The target is a protein from the Pseudomonas prophage PssSM-02.

Target sequence: MGQRQTQILKHDLKAVAEDLKWASVDLVQIAERLRGTENESDAWAILRIVGVLINGEDRLSKYAAEVKSGRIARSKA

Starting nanobody, numbered sequentially along the chain: QVQLQESGGGLVQPGGSLRLSCAASGFTSGISYMSWVRQAPGEGREWVSVIVPDDGRTYYVDSVKGRFTIARDNVKNTLYLLMDSLKSDDTAVYYCAKLVLSDDITLSNYWGQGTQVTVSS

Backbone model:
């Protein structure tokens, strides 16, 4: 059913966004351990990657809100 | 709740200088990073410089080393980017950003609206 598939889509978008959020948390903590070491350049690279993940998390969260409001829906396959 | 407001962009000739400012409002606790990020037309975002407010450690992308300086005024809660020896390749919208990992493991990323820097003769 398209309505049920649309709810599954909303849930999946939120789940992936949450995964990106927690991956970002883990990466910030790794970057903190690398700051001030011989591998400090990797810490800065990790922070750039965190920026990409946060942008992705934000976009997915916005898409989930559009699904909730009915602006995005799945048709029956 | 953090708000960031950039200023100081403009049109400048090659070899010129600009100082960008980012006024920050709101308080955060936990681990934080403040950065300048630029985006040229049709290009991806580039992290130009990062500062860790707690210990003052800094990072610069290789293309700006020796020309750009990131600095923070803790009293005014303002982030600066001092840009010297500007080149046409530095033309971009420059964003101020703050990344915060709070004590309760909440990650927040705050962005300003951007300020245009154009280096042209």
């Amino acid at each position: 059913m398209g309505q049920r598939q649309t709810q599954i889509l909303k849930h999946d978008l939120k789940a992936v966004a949450e995964d990106l959020k927690w991956a970002s948390v883990d990466l910030v903590q790794i970057a903190e351990r690398l700051r001030g070491t011989e591998n400090e350049s990797d810490a800065w690279a990790i922070l750039r990657i965190v920026g990409v993940l946060i942008n992705g998390e934000d976009r997915l969260s916005k898409y989930a809100a559009e699904v909730k409001s009915g602006r995005i829906a799945r048709s029956k396959a | 709740q953090v708000q960031l407001q950039e200023s100081g962009g403009g049109l400048v000739q090659p070899g010129g200088s600009l100082r960008l400012s980012c006024a920050a409002s709101g308080f955060t606790s936990g681990i934080s990073y403040m950065s300048w990020v630029r985006q040229a037309p049709g290009e991806g975002r580039e992290w130009v410089s990062v500062i860790v407010p707690d210990d003052g450690r800094t990072y610069y992308v290789d293309s700006v080393k020796g020309r750009f300086t990131i600095a923070r005024d803790n009293v005014k809660n303002t982030l600066y980017l001092l840009m010297d020896s500007l080149k046409s390749d530095d033309t971009a919208v420059y964003y101020c950003a703050k990344l915060v990992l709070s004590d309760d493991i909440t990650l927040s990323n705050y962005w300003g609206q951007g300020t245009q820097v154009t280096v042209s003769s």

All structures and binding outcomes described here are computed rather than measured.

## Variant 1: I31F

I31F makes the modelled interaction much weaker. In the starting design, the first incumbent, this CDR1 isoleucine rests against target E32. The variant has no reliable binding pose, so poor accommodation of the larger aromatic ring is only a possible explanation.

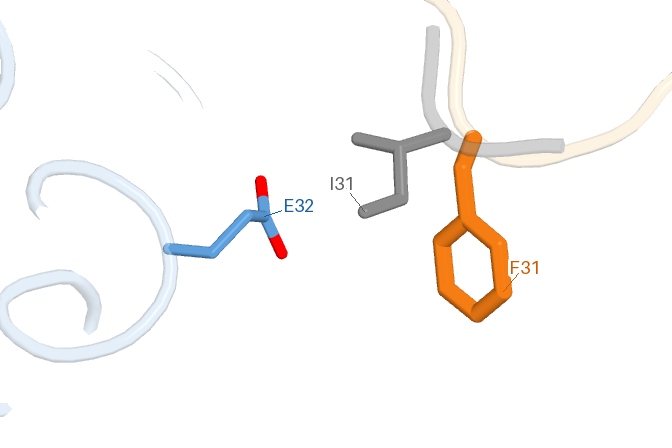
I31F overlaid on the incumbent's pose near target E32, with the old side chain gray, the new one orange and target residues blue. Only one of the repeated predictions is pictured each time, with dashes for its possible hydrogen bonds; the text goes by what most predictions agree on, which may be fewer bonds.

## Variant 2: R57F+T58I+L101D

The calculation strongly disfavors R57F+T58I+L101D. The mutations remove the CDR2 arginine that pairs with target E40 and put a charge where CDR3 L101 covers target V25, V28 and Q29, while binder T58 only grazes target W44. No dependable pose emerges, and the individual effects cannot be separated.

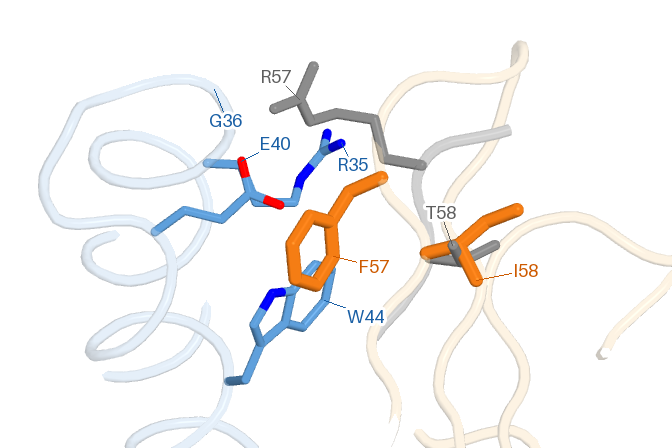
R57F and T58I overlaid on the incumbent's pose, with target R35, E40 and W44.

## Variant 3: I31H+Y59F+L101Y

With I31H+Y59F+L101Y, the modelled interaction weakens greatly. Rings replace the aliphatic side chains facing target E32 and the V25/V28 patch, and binder Y59 loses the hydroxyl suited to its hydrogen bond with target R48. Any of these changes could matter, as the variant cannot be placed with confidence.

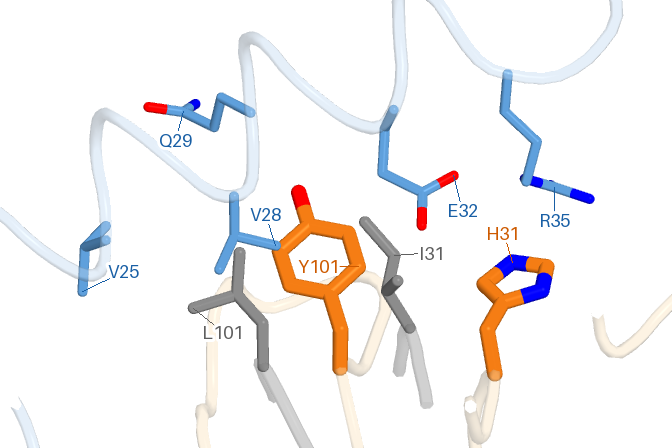
L101Y and I31H, with target V25, V28, Q29 and E32.

## Variant 4: I31Y

I31Y is heavily disfavored by the calculation. Tyrosine could in principle donate a hydrogen bond to target E32, but no convincing pose results. Taken with I31F, this suggests that the position suits a branched aliphatic side chain better than a large ring.

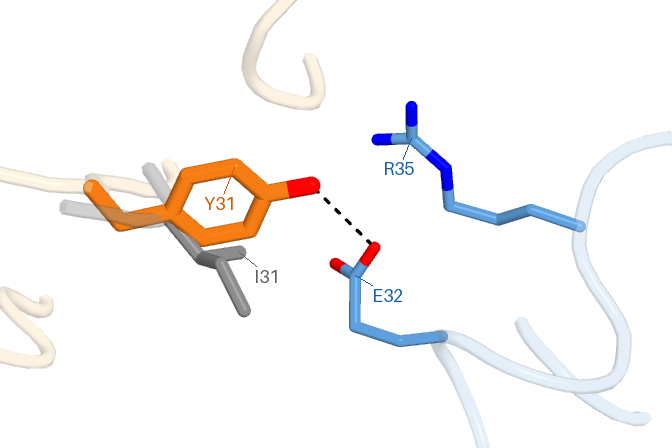
I31Y, with target E32 and R35.

## Variant 5: Y59F

Y59F alone weakens the modelled interaction. The incumbent's CDR2 tyrosine lies against target W44 and hydrogen-bonds to target R48. Because phenylalanine keeps the ring and lacks only the hydroxyl, that polar contact probably contributes, although the new geometry is uncertain.

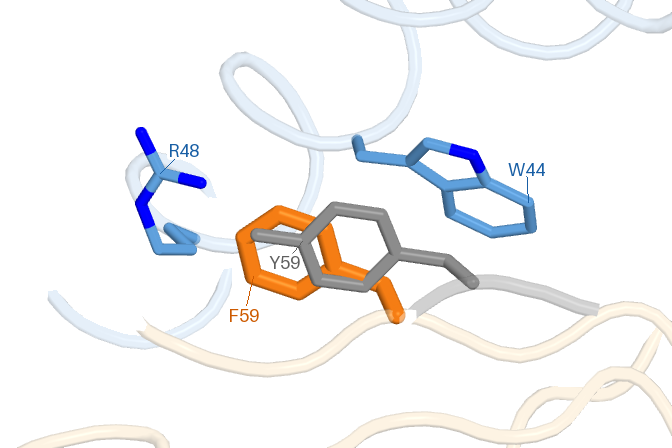
Y59F, with target W44 and R48.

## Variant 6: Y33D+N109M

The modelled interaction becomes far weaker with Y33D+N109M. CDR1 Y33 normally hydrogen-bonds to target E32 and meets target W44 and L47, while CDR3 N109 touches target I54. Aspartate removes the ring and may repel E32, but the uncertain pose and the second mutation leave this unconfirmed.

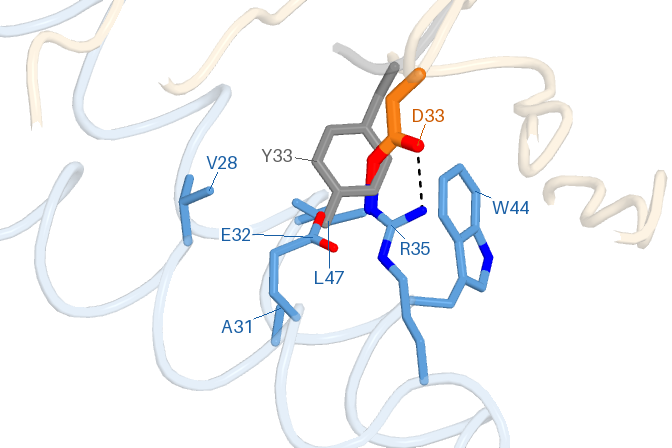
Y33D, with target E32, R35, W44 and L47.

## Variant 7: R57K

R57K leaves the modelled interaction essentially unchanged, and the incumbent stays. Lysine preserves the salt bridge to target E40 and avoids arginine's close approach to the positively charged target R35. Binder Y33 meanwhile loses contact with target W44, so small gains and losses may cancel.

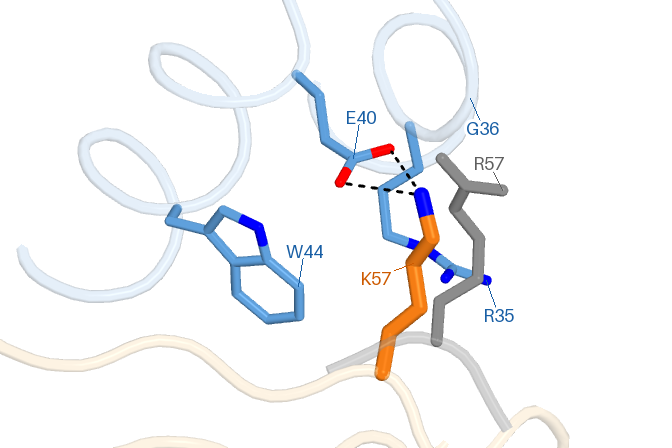
R57K, with target R35, E40 and W44.

## Variant 8: Y33K

Y33K is strongly disfavored by the calculation and yields no trustworthy pose. Although lysine could pair with target E32, it lacks the flat surface that tyrosine presents to target W44 and L47. Complementary charge alone appears insufficient here.

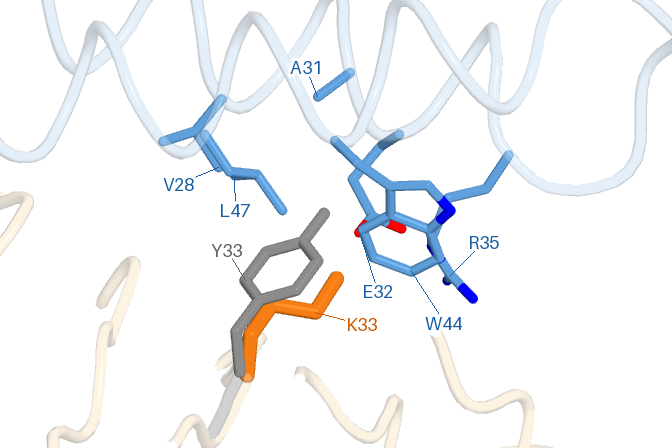
Y33K overlaid on the incumbent's pose, with target E32, W44 and L47.

## Variant 9: V50D+V52L+L101G

V50D+V52L+L101G gives a weaker modelled interaction. Both CDR2 valines contact target W44 in the incumbent, and V52 also meets target R35. A charge beside the tryptophan, added bulk at 52 and loss of the leucine covering target V25 and V28 are all plausible costs, which the unresolved pose cannot distinguish.

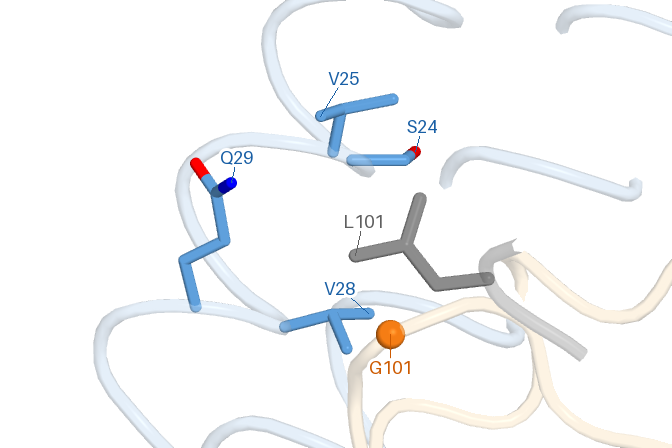
L101G overlaid on the incumbent's pose, with target V25, V28 and Q29.

## Variant 10: Y33F+Y59W+N109D

Under Y33F+Y59W+N109D, the modelled interaction weakens sharply. The binder gives up the tyrosine hydroxyls facing target E32 and R48 and gains a charge at the position touching target I54. Lost hydrogen bonds are a reasonable inference, though the variant has no well-defined placement.

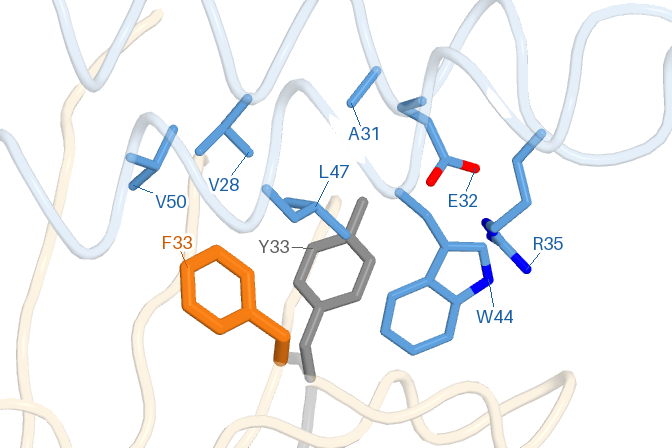
Y33F, with target E32, R35, W44 and L47.

## Variant 11: R57S

R57S makes the modelled interaction stronger and is carried into a new incumbent. Serine surrenders the salt bridge to target E40 but hydrogen-bonds to target R35 and sits against target W44. Binder Y33 also exchanges its W44 contact for one with target V28. Since lysine eased the close approach to R35 without benefit, the gain may come from a small neutral residue that actually engages this arginine.

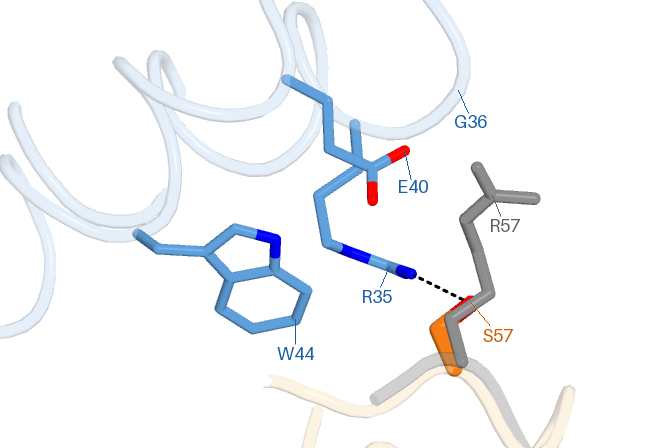
R57S, with target R35, E40 and W44.

## Variant 12: Y59W+L107Q

Added to the new incumbent, Y59W+L107Q is heavily disfavored by the calculation. A bulkier ring replaces the tyrosine bonded to target R48, and a polar amide replaces the CDR3 leucine lying across target S24, V25 and I54. Either could spoil the fit, and no reliable pose is available to decide.

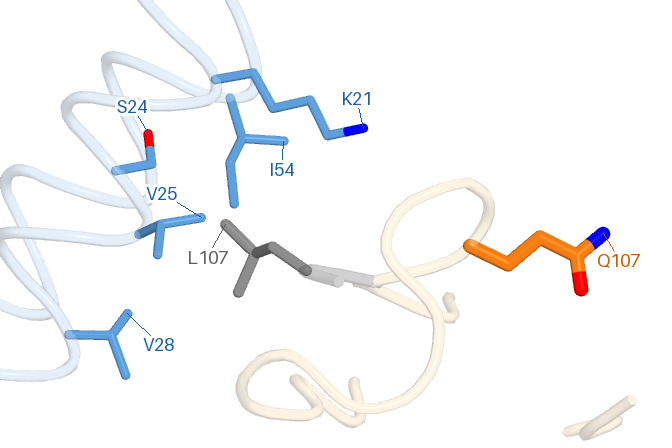
L107Q overlaid on the incumbent's pose, with target S24, V25 and I54.

## Variant 13: T58Y+I105L

The calculation favors T58Y+I105L, and both mutations join R57S in the incumbent. Binder position 58 still only brushes target W44, and the CDR3 leucine meets target W22 and V25 just as isoleucine does. The contacts therefore do not explain the gain, and neither mutation can be credited alone.

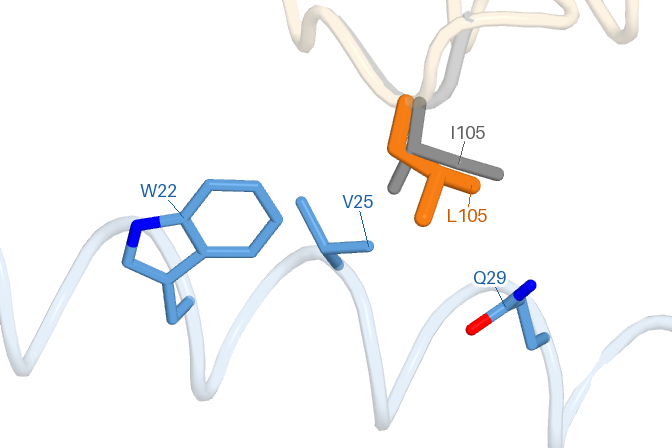
I105L, with target W22, V25 and Q29.

## Variant 14: Y33N+L105W

Y33N+L105W greatly weakens the modelled interaction. Asparagine is probably too short to reproduce tyrosine's contacts with target V28, E32 and L47, while tryptophan may crowd target W22 and V25. The pose is uncertain, but the result agrees with the earlier replacements of binder Y33.

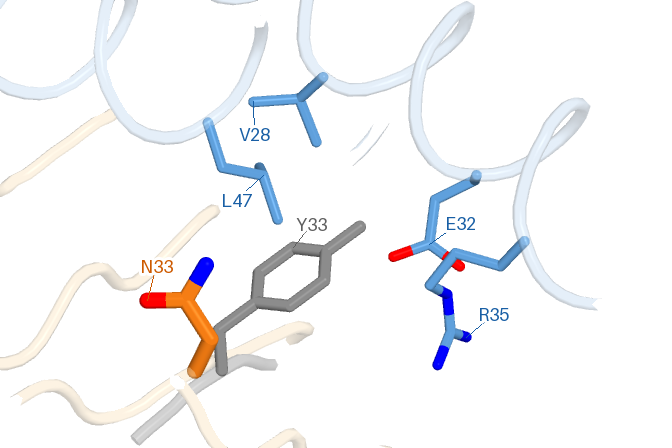
Y33N, with target V28, E32, R35 and L47.

## Variant 15: V50L+V52A+P53L

The modelled interaction grows stronger with V50L+V52A+P53L, and all three CDR2 mutations are retained. L50 keeps the contact with target W44, A52 keeps target R35 but leaves W44, and L53 has no persistent partner on the target. Binder Y33 regains W44 and now both rests against R35 and hydrogen-bonds to it. The smaller alanine may make room for this arrangement, although its effect is not isolated.

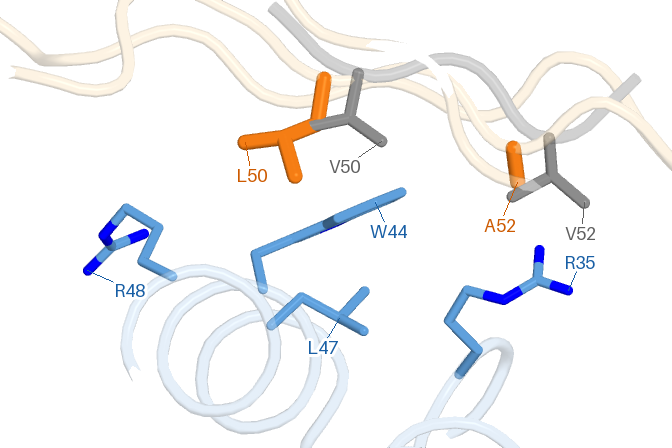
V52A and V50L, with target R35, W44, L47 and R48.

## Variant 16: L105T+L107S+N109M

L105T+L107S+N109M is strongly disfavored by the calculation. The incumbent's two leucines together cover target S24, V25 and I54, whereas threonine and serine merely skim this surface. Methionine maintains the contact of position 109 with I54, and binder I31 gains one with target V28. Lost hydrophobic packing in CDR3 is thus the likeliest cause.

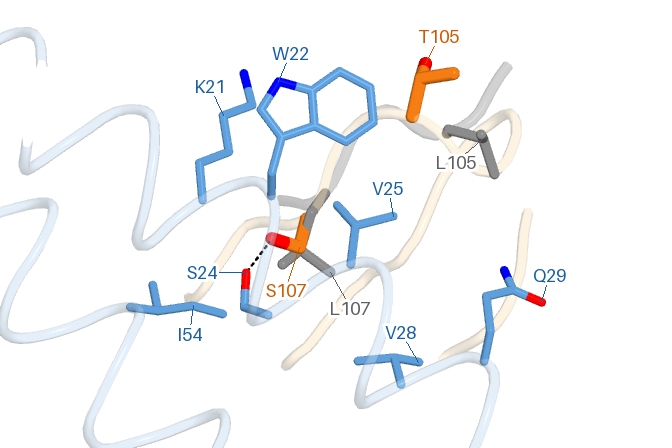
L107S and L105T, with target K21, W22, S24, V25 and I54.

## Variant 17: A52I+Y58L

A52I+Y58L produces a much weaker modelled interaction. Isoleucine still contacts target R35, while position 58 loses its marginal contact with target W44. Binder Y33 picks up target V28 but loses its packing against R35 and W44 and its hydrogen bond to R35. This suggests that bulk at 52 displaces the tyrosine, though Y58L may also contribute.

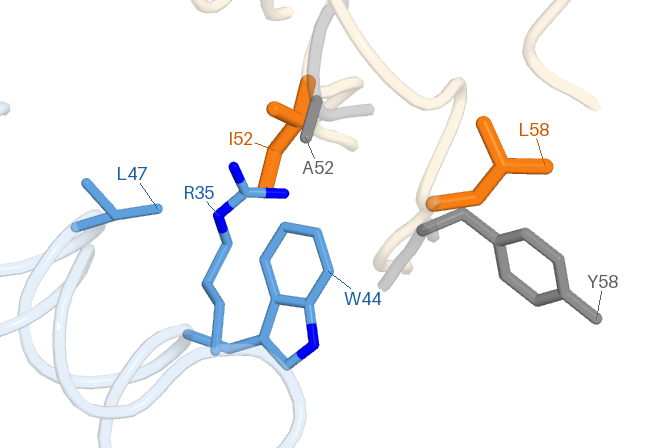
A52I and Y58L, with target R35, W44 and L47.

## The resulting design and the target's preferences

The best design overall carries V50L+V52A+P53L+R57S+T58Y+I105L. Its modelled interaction is far stronger than that of the starting nanobody, and its interface is predicted with moderate confidence.

Final sequence: QVQLQESGGGLVQPGGSLRLSCAASGFTSGISYMSWVRQAPGEGREWVSLIALDDGSYYYVDSVKGRFTIARDNVKNTLYLLMDSLKSDDTAVYYCAKLVLSDDLTLSNYWGQGTQVTVSS

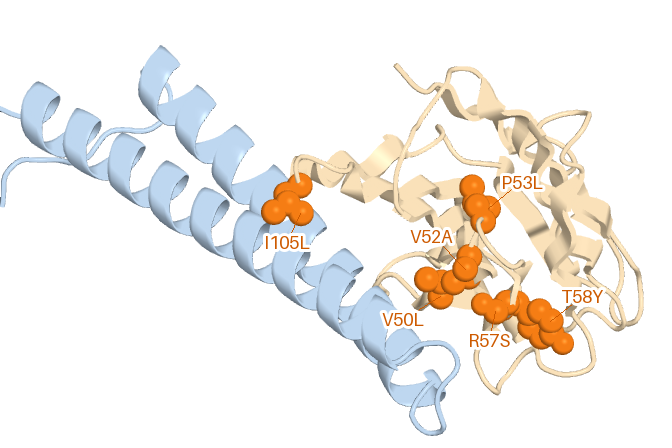
The final complex, with the target pale blue, the binder pale orange and side chains that differ from the start as orange spheres.

The predictions favor a binder that keeps tyrosine at 33, bonding to target E32 and R35 and lying against W44 and L47, and at 59, facing target W44 and R48. Around target R35 they favor a small residue at 52 and a small, neutral hydrogen-bonding one at 57, with leucine at 50 beside W44. Binder D54 and D55 form salt bridges to R35, and framework R45 and W47 add further contacts, but these four positions are untested.

Along the target's V25, V28 and I54 surface, the calculation prefers leucines at binder positions 101, 105 and 107, although this evidence comes from combined mutations. It disfavors large rings at 31, replacement of Y33 or Y59, and variants that add bulk at 52 or put polar side chains in place of the CDR3 leucines.